# Tuning a nanobody against methylmalonyl-CoA epimerase

The target, methylmalonyl-CoA epimerase: MKLEHIGIAVKDLAASNELFASLLGRAHYKIEAVESEGVSTSFFMAGESKIELLEASRADSPIAKFIEKRGEGIHHLAFEVEDIEAEMKRLQAEGYRLLNETPKRGADNKLICFLHPKSSNGVLVELCQSIKD

The starting nanobody: QVQLVETGGGLVQPGGSLRLSCAASGFTFSSNWMGWARQVPGKGLEWVSYIGPKGTTYYQDSVKGRFTISRDNAKSTVYLQMNSLKPEDTAVYYCATERWTSGYGPYEDSWGQGTQVTVSS

Co-folded model of the target and the binder:
Amino acid sequence: MKLEHIGIAVKDLAASNELFASLLGRAHYKIEAVESEGVSTSFFMAGESKIELLEASRADSPIAKFIEKRGEGIHHLAFEVEDIEAEMKRLQAEGYRLLNETPKRGADNKLICFLHPKSSNGVLVELCQSIKD
Amino acid sequence: QVQLVETGGGLVQPGGSLRLSCAASGFTFSSNWMGWARQVPGKGLEWVSYIGPKGTTYYQDSVKGRFTISRDNAKSTVYLQMNSLKPEDTAVYYCATERWTSGYGPYEDSWGQGTQVTVSS
């Protein structure tokens, strides 16, 4: 598996888009709503990995609650896998607790699954697999 | 209010069996992960087993093959069948639910009052 993206919780997507465009030397290439999480997400390339800026689109979004408790900052890590169901079975057999019993659709045309943060030093970890059209 | 009430604890000889039950209320039971944790006196809590809404199960290595978690969504009840009990299994056993409002969080958990299991050596 390889690092696919880092998700970063931000208060103001437009301001942070300008900040990260300057920092990375290129603008975001897409903004996508993730309604199930109540966020708007900006996508930046950073080499073969991505930076995803996450702005809450509603007050009950987990991103709004994250910022309330911890401020802006890194929210989760995502690792790309070639076969998410096989990786889920392997990780379950090794004693990692998964938050999903089956993969679900996420942003950026991915199937995703989350690991319980207690399995990963308090870090929310996502597994993701590209969906073929 | 989330309420979790454990029953079925007691004193048993090594090699014996007990079945723990946990009656749950105050949330949508059928949509949430349920589990058991235990606390050996003087030590922290350790998880024992979890079961998902669709029946996916997880077991701590020390209990695999001896303990079986199950659920009855119609009764809003989770069970832990404990076989081949060892003195090391002596603990207060807690029923738990771990709920995520979405994939990004936040994490919310609730615990019962616990039931004592004593395996006399």
């Amino acid at each position: 598996m390889k690092l696919e993206h880092i998700g970063i919780a931000v208060k103001d997507l437009a301001a942070s888009n300008e900040l990260f465009a300057s920092l990375l030397g290129r603008a975001h290439y897409k903004i996508e709503a993730v309604e199930s999480e109540g966020v708007s997400t900006s996508f930046f390339m950073a080499g073969e990995s991505k930076i995803e800026l996450l702005e809450a689109s509603r007050a009950d979004s987990p991103i709004a609650k994250f910022i309330e408790k911890r401020g802006e900052g890194i929210h989760h890590l995502a690792f790309e896998v070639e076969d998410i169901e096989a990786e889920m079975k392997r990780l379950q057999a090794e004693g990692y607790r998964l938050l999903n019993e089956t993969p679900k659709r996420g942003a950026d045309n991915k199937l995703i699954c989350f690991l319980h943060p207690k399995s990963s030093n308090g870090v929310l970890v996502e597994l993701c697999q590209s969906i073929k059209d | 209010q989330v309420q979790l009430v454990e029953t079925g604890g007691g004193l048993v000889q090594p090699g014996g069996s007990l079945r723990l039950s946990c009656a749950a209320s105050g949330f949508t039971f059928s949509s949430n992960w349920m589990g058991w944790a235990r606390q050996v006196p003087g030590k922290g809590l350790e998880w024992v087993s979890y079961i998902g809404p669709k029946g996916t199960t997880y077991y701590q290595d020390s209990v695999k093959g001896r303990f079986t978690i199950s659920r009855d969504n119609a009764k809003s009840t989770v069970y832990l069948q404990m076989n081949s009990l060892k003195p090391e299994d002596t603990a207060v056993y807690y029923c738990a639910t771990e709920r995520w409002t979405s994939g990004y969080g936040p994490y919310e958990d609730s615990w019962g009052q616990g039931t004592q299991v004593t395996v006399s050596s």

The site on the target included a loop running from G95 to T102, nearby H116 and P117, and a largely hydrophobic patch around V39, P62 and F114, edged by E37. The nanobody's CDR1 and CDR2 lay against the loop, while CDR3 reached across to the patch. Numbering is sequential along each chain, without antibody conventions.

All structures and binding outcomes here are predictions, with no experimental affinity data behind them. Each candidate was built from the best design so far and compared with it.

## K54L, E98W and R99K

The binder's K54 lay against target E101 and hydrogen-bonded to T102. Its E98 formed a salt bridge with target R97 and a hydrogen bond with H116, while its R99 had no steady contact. Think of K54L, E98W and R99K together as a predicted upgrade to binding, and all were carried forward.

The new leucine kept the E101 contacts but lost T102, and K99 remained uninvolved. W98 packed against target R97 and H116 and hydrogen-bonded to the backbone of target L98. A broad aromatic ring may suit those flat side chains, though no mutation was tested alone.

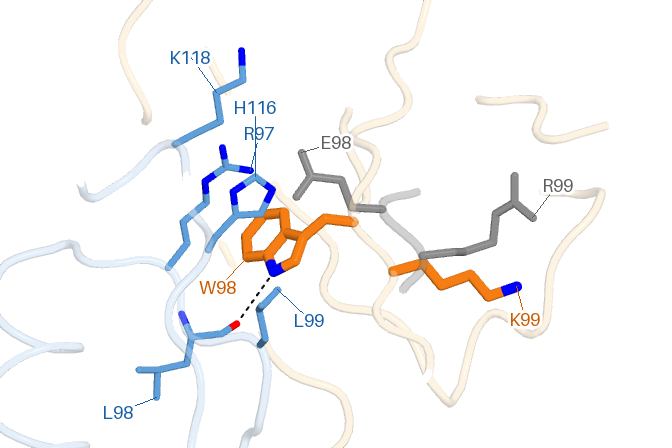
E98W and R99K near target R97, L98 and H116, with old side chains gray, new ones orange and target residues blue. Each close-up shows one of several predicted models, with close polar atoms joined by dashes; the description keeps to bonds found in a majority of the models.

## G105L

G105, in the binder's CDR3, only grazed target P62. For the binder in complex with the target, G105L was predicted to reduce affinity sharply, and it was dropped.

The model could not place this variant confidently. Glycine has no side chain and allows unusual backbone angles, so the loop may have needed its small size or its flexibility.

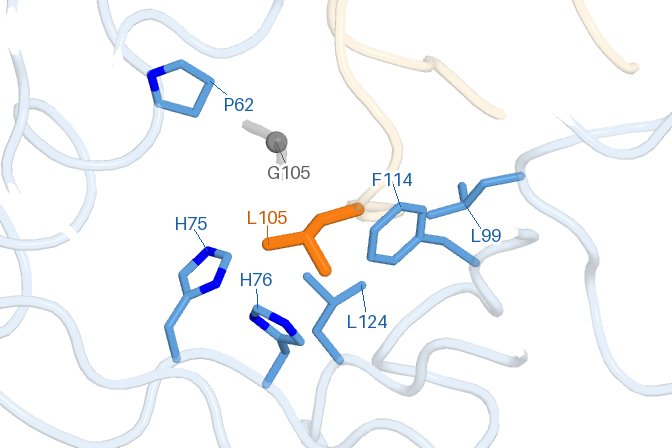
G105L laid onto the earlier design's pose, near target P62, L99 and F114.

## P106S

Next door, the binder's P106 rested against target K65. The modelled interaction benefited from P106S, which joined the best design so far.

Serine only brushed target P62 and L99, but its neighbors rearranged. Binder Y107 and D109 gained packing on target H116, and S102 on P62, while S102 and Y104 lost hydrogen bonds to E37. Removing proline's rigid ring probably let CDR3 settle differently.

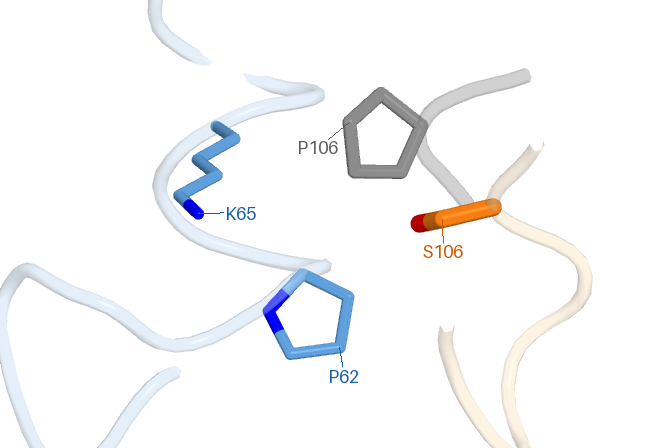
P106S beside target P62 and K65.

## W33F, P53L and G105P

The binder's W33 hydrogen-bonded to the backbone of target L98 and L99 and packed against L98 and E101. Its P53 lightly touched E101, and G105 skimmed target L99, F114 and L124. Think of W33F, P53L and G105P as a large predicted downgrade, and they were set aside.

F33 still packed against the target loop, but phenylalanine lacks tryptophan's ring NH, and the hydrogen bonds disappeared. L53 gained a backbone hydrogen bond to target E101, and P105 pressed into the hydrophobic patch. Either the missing donor or a stiffened CDR3 could have outweighed those gains.

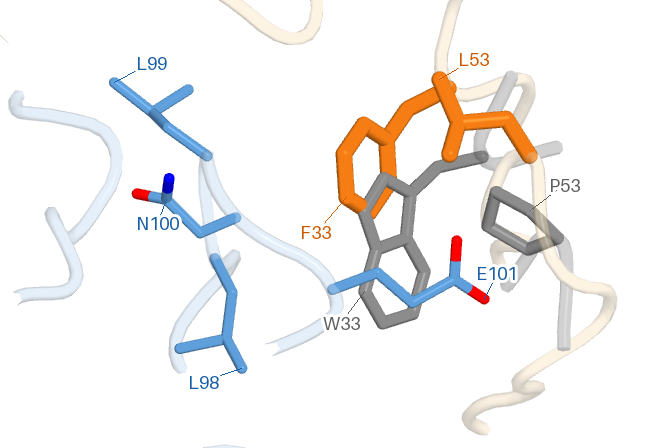
W33F and P53L beside target L98, L99, N100 and E101.

## W100N and G103I

The binder's W100 lay against target L99, N100 and K104, and its G103 made a backbone hydrogen bond to target E37. In the complex, W100N with G103I was computed to enhance affinity, and both were kept.

The asparagine still packed on target L99 and N100 and added a hydrogen bond to the latter. I103 retained its backbone bond and now packed against target E37 and G106. A polar partner for the loop and extra nonpolar contact could each have helped.

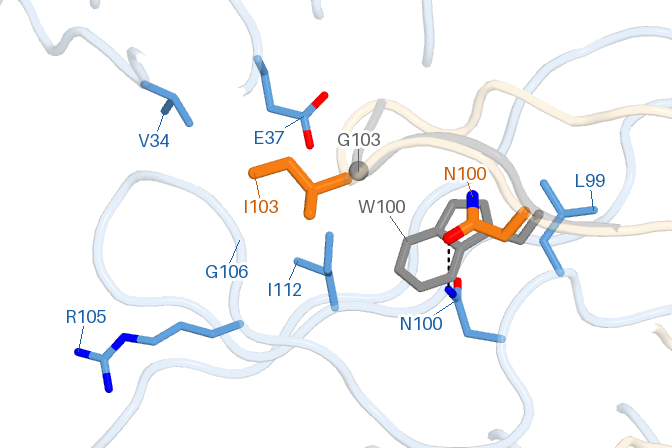
W100N and G103I among target E37, L99, N100 and G106.

## W33T and T56S

Binder W33 held the target's L98 and L99 backbone, while T56 packed on target Q92 and E101 and hydrogen-bonded to E101. The predicted interaction suffered badly with W33T and T56S, so neither stayed.

T33 bonded to target E101 instead, S56 bonded to Q92, and binder residues 54 and 55 lost their hold on E101. The smaller side chains apparently could not maintain the original grip on the loop.

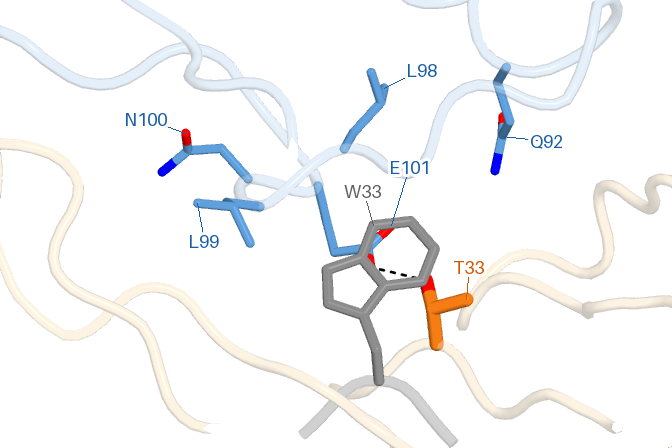
W33T near target L98, L99 and E101.

## S106I

The binder's S106 sat at the fringe of target P62 and L99. Think of S106I as a steep downgrade to predicted binding, and serine was retained.

Isoleucine packed on target P62, and hydrogen bonds appeared from binder S102 to target E37 and from Y104 to H75. These contacts do not explain the loss. Like the original proline, a branched side chain may have restricted the loop.

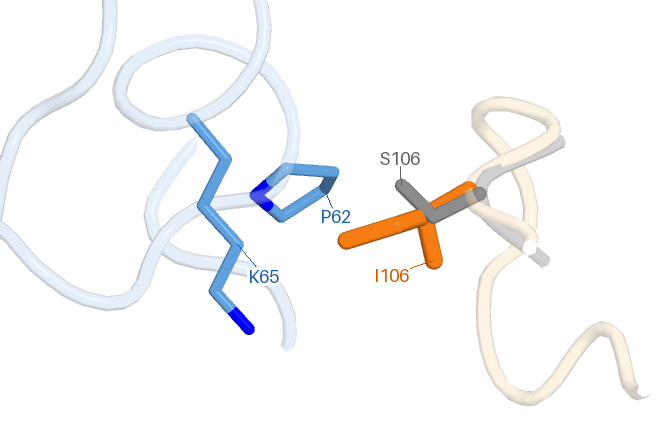
S106I next to target P62 and K65.

## I103Y and G105D

Binder I103 contacted target E37 and G106, while G105 lay lightly against the hydrophobic patch. For the complex, I103Y with G105D was a strongly affinity-reducing change in the model, and it was discarded.

The pose shifted. Y103 packed on target P62, D105 formed a salt bridge with K65, and the binder's N100 lost its bond to target N100. A charge is costly to bury among hydrophobic residues, which may have displaced CDR3, though the larger tyrosine could also have contributed.

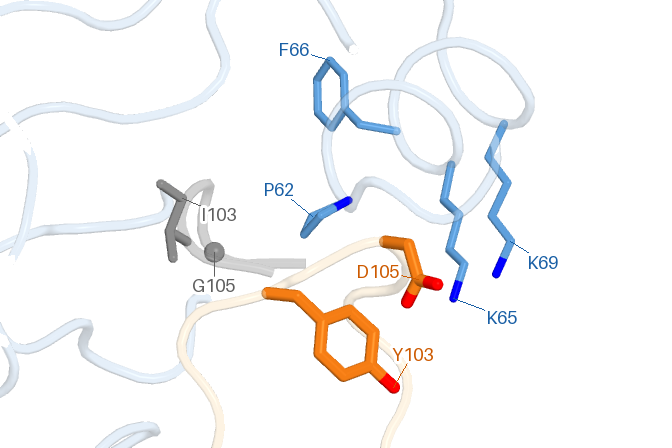
I103Y and G105D near target P62 and K65, with the old binder laid onto the new pose.

## G105N

Here the binder's G105, with its faint contacts to target L99, F114 and L124, was changed alone. The computed interaction suffered greatly with G105N, so glycine stayed.

Asparagine merely grazed target P62. Binder T101 gained backbone bonds to the target loop, but W33 and N100 lost their contacts with target L99. Since leucine had also fared poorly, the problem seemed to be replacing glycine at all, whatever the polarity.

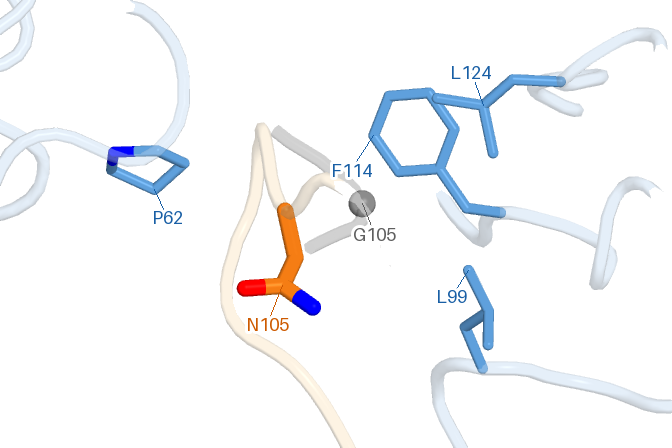
G105N near target P62, L99, F114 and L124.

## Y104F and G105Q

The binder's Y104 packed against target E37, V39 and P62, beside the lightly engaged G105. Think of Y104F with G105Q as a major predicted downgrade, and the pair was left behind.

F104 extended its packing to target L54 and I63, while Q105 made little contact. Binder W33 and N100 again lost hold of target L99. That echo of G105N suggested glutamine was responsible, leaving the phenylalanine's effect uncertain.

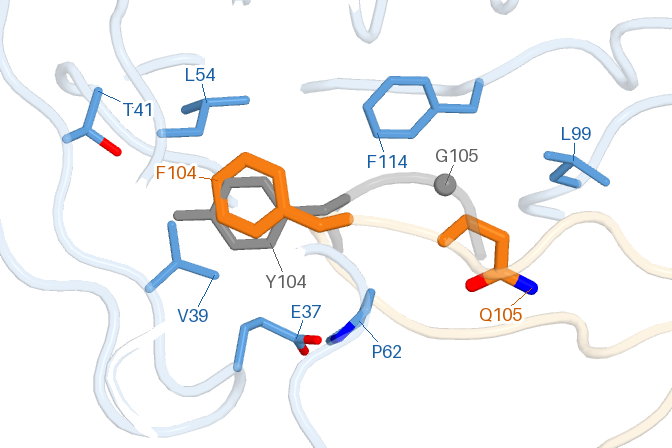
Y104F and G105Q among target E37, V39, L54, P62 and L99.

## Y50R, G52V and Y107F

Binder Y50 packed on target R97 and hydrogen-bonded to the Y96 backbone. G52 just reached target E101, and Y107 lay against L99, H116 and P117. Together, Y50R, G52V and Y107F were predicted to reduce affinity greatly and were not adopted.

R50 kept the old contacts and added a bond to the target's G95 backbone, F107 packed as before, and V52 brushed Q92. However, binder W33 and G55 lost their hydrogen bonds to the target loop. Crowding by valine, or arginine's positive charge beside target R97, may have disturbed the fit.

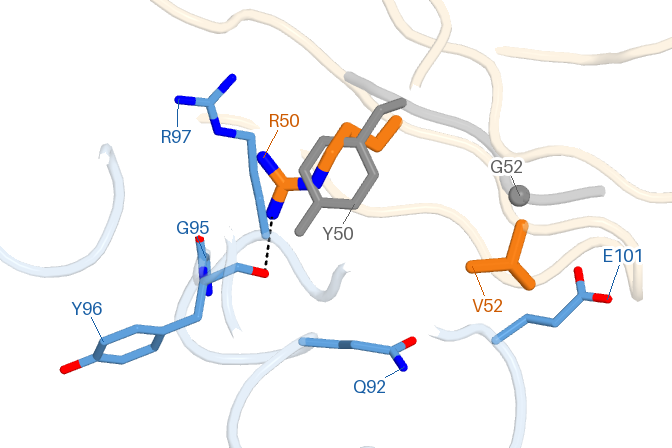
Y50R and G52V beside target Q92, G95, Y96, R97 and E101.

## W33L

This candidate changed only binder W33, which gripped the target's L98 and L99 backbone and leaned on E101. The modelled interaction suffered with W33L, and tryptophan was kept.

Leucine scarcely reached target L98 and L99, and new packing from binder W98 onto L99 did not compensate. The position appeared to need tryptophan's reach and hydrogen-bond donor as well as its hydrophobicity.

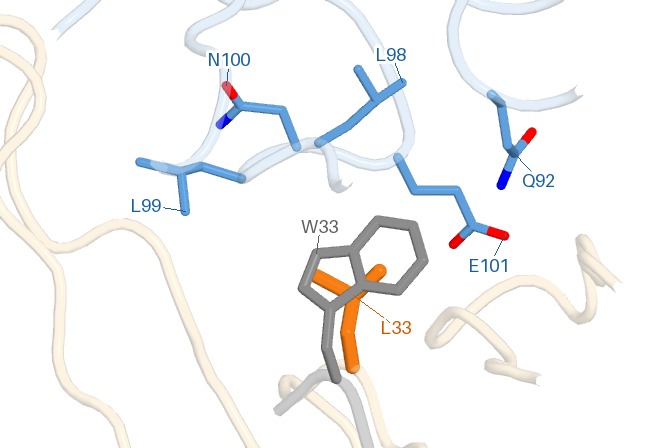
W33L near target L98, L99 and E101.

## W98F and Y104L

Binder W98 packed on target R97 and H116 and bonded to the L98 backbone, while Y104 covered target E37, V39 and P62. Think of W98F with Y104L as a large downgrade in expected binding, and neither was carried forward.

F98 retained only R97. L104 kept its packing and added target I63, although its neighbors S102 and I103 lost some contact. Giving up tryptophan's breadth and ring NH was a plausible cause, but the leucine could have shared the blame.

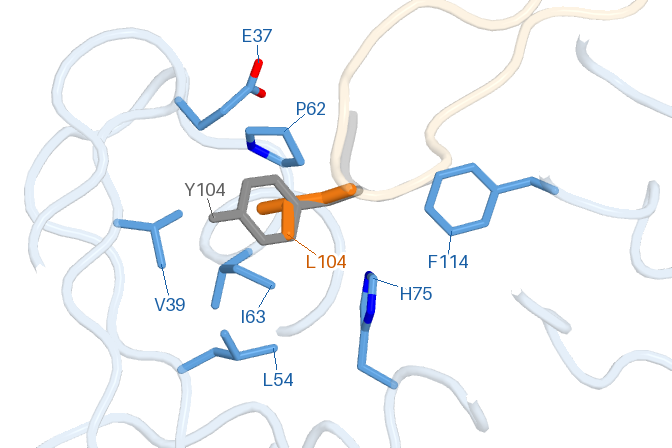
Y104L among target E37, V39, P62 and I63.

## W33R and S102A

Binder W33 anchored the target loop, and S102 rested on target P62. In the complex, W33R with S102A was computed to cut affinity severely, so both were dropped.

No reliable pose emerged, leaving no contacts to interpret. A flexible, charged arginine may have been a poor substitute for the flat ring, and the alanine's part remained unknown.

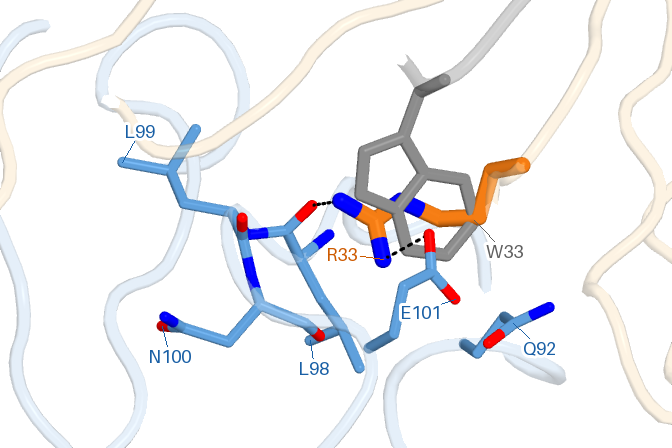
W33R near target L98, L99 and E101.

## S106A

The binder's S106 made only glancing contact with target P62 and L99. The predicted interaction was essentially unaffected by S106A, and the best design so far kept its serine.

Alanine also just brushed P62, with some added contacts elsewhere. Serine's hydroxyl therefore seemed dispensable, and small size looked like the feature that set both apart from proline and isoleucine.

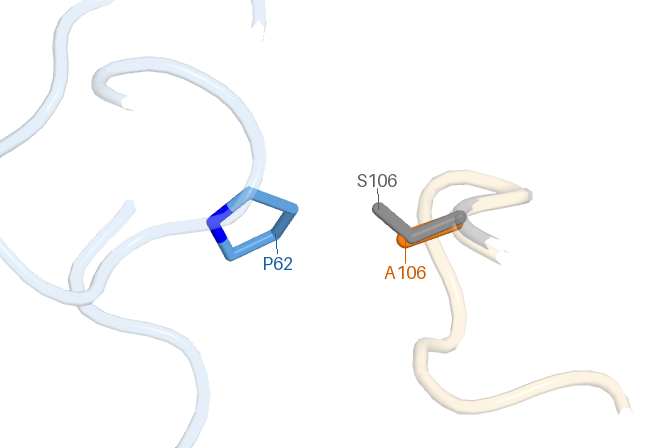
S106A beside target P62.

## What this target wants

The best design overall: QVQLVETGGGLVQPGGSLRLSCAASGFTFSSNWMGWARQVPGKGLEWVSYIGPLGTTYYQDSVKGRFTISRDNAKSTVYLQMNSLKPEDTAVYYCATWKNTSIYGSYEDSWGQGTQVTVSS

It carried K54L, E98W, R99K, W100N, G103I and P106S. Its interface was confidently modelled, and it was predicted to bind far better than the starting nanobody.

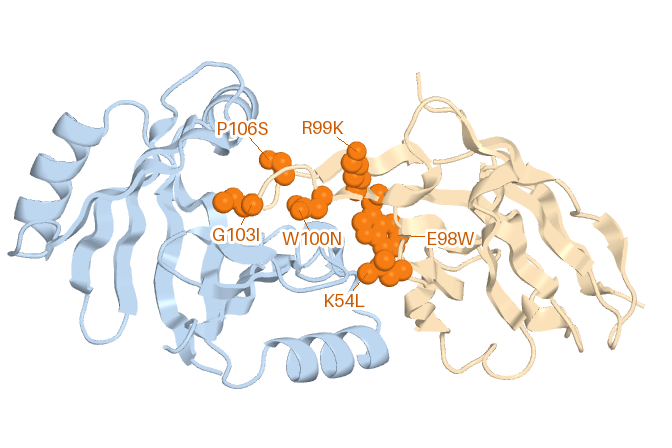
The whole final complex, with the target pale blue, the binder pale orange and side chains that differ from the start as orange spheres.

The predictions favor a binder that grips the target's G95 to T102 loop with aromatic packing and hydrogen bonds to its backbone. Tryptophan suited binder position 33 and, on less direct evidence, position 98. Binder Y50 lay against target R97, and residues 54 to 56 held target E101.

In CDR3, the predictions favor asparagine at 100 paired with isoleucine at 103, glycine at 105, and a small residue such as serine or alanine at 106. Binder Y104 covered the hydrophobic patch and Y107 covered target H116 and P117, though neither was varied alone.

The changes to avoid, by these predictions, are replacing the binder's W33 or G105 and putting a bulky or rigid residue at 106. New local contacts were a poor bargain when the hold on the target loop weakened.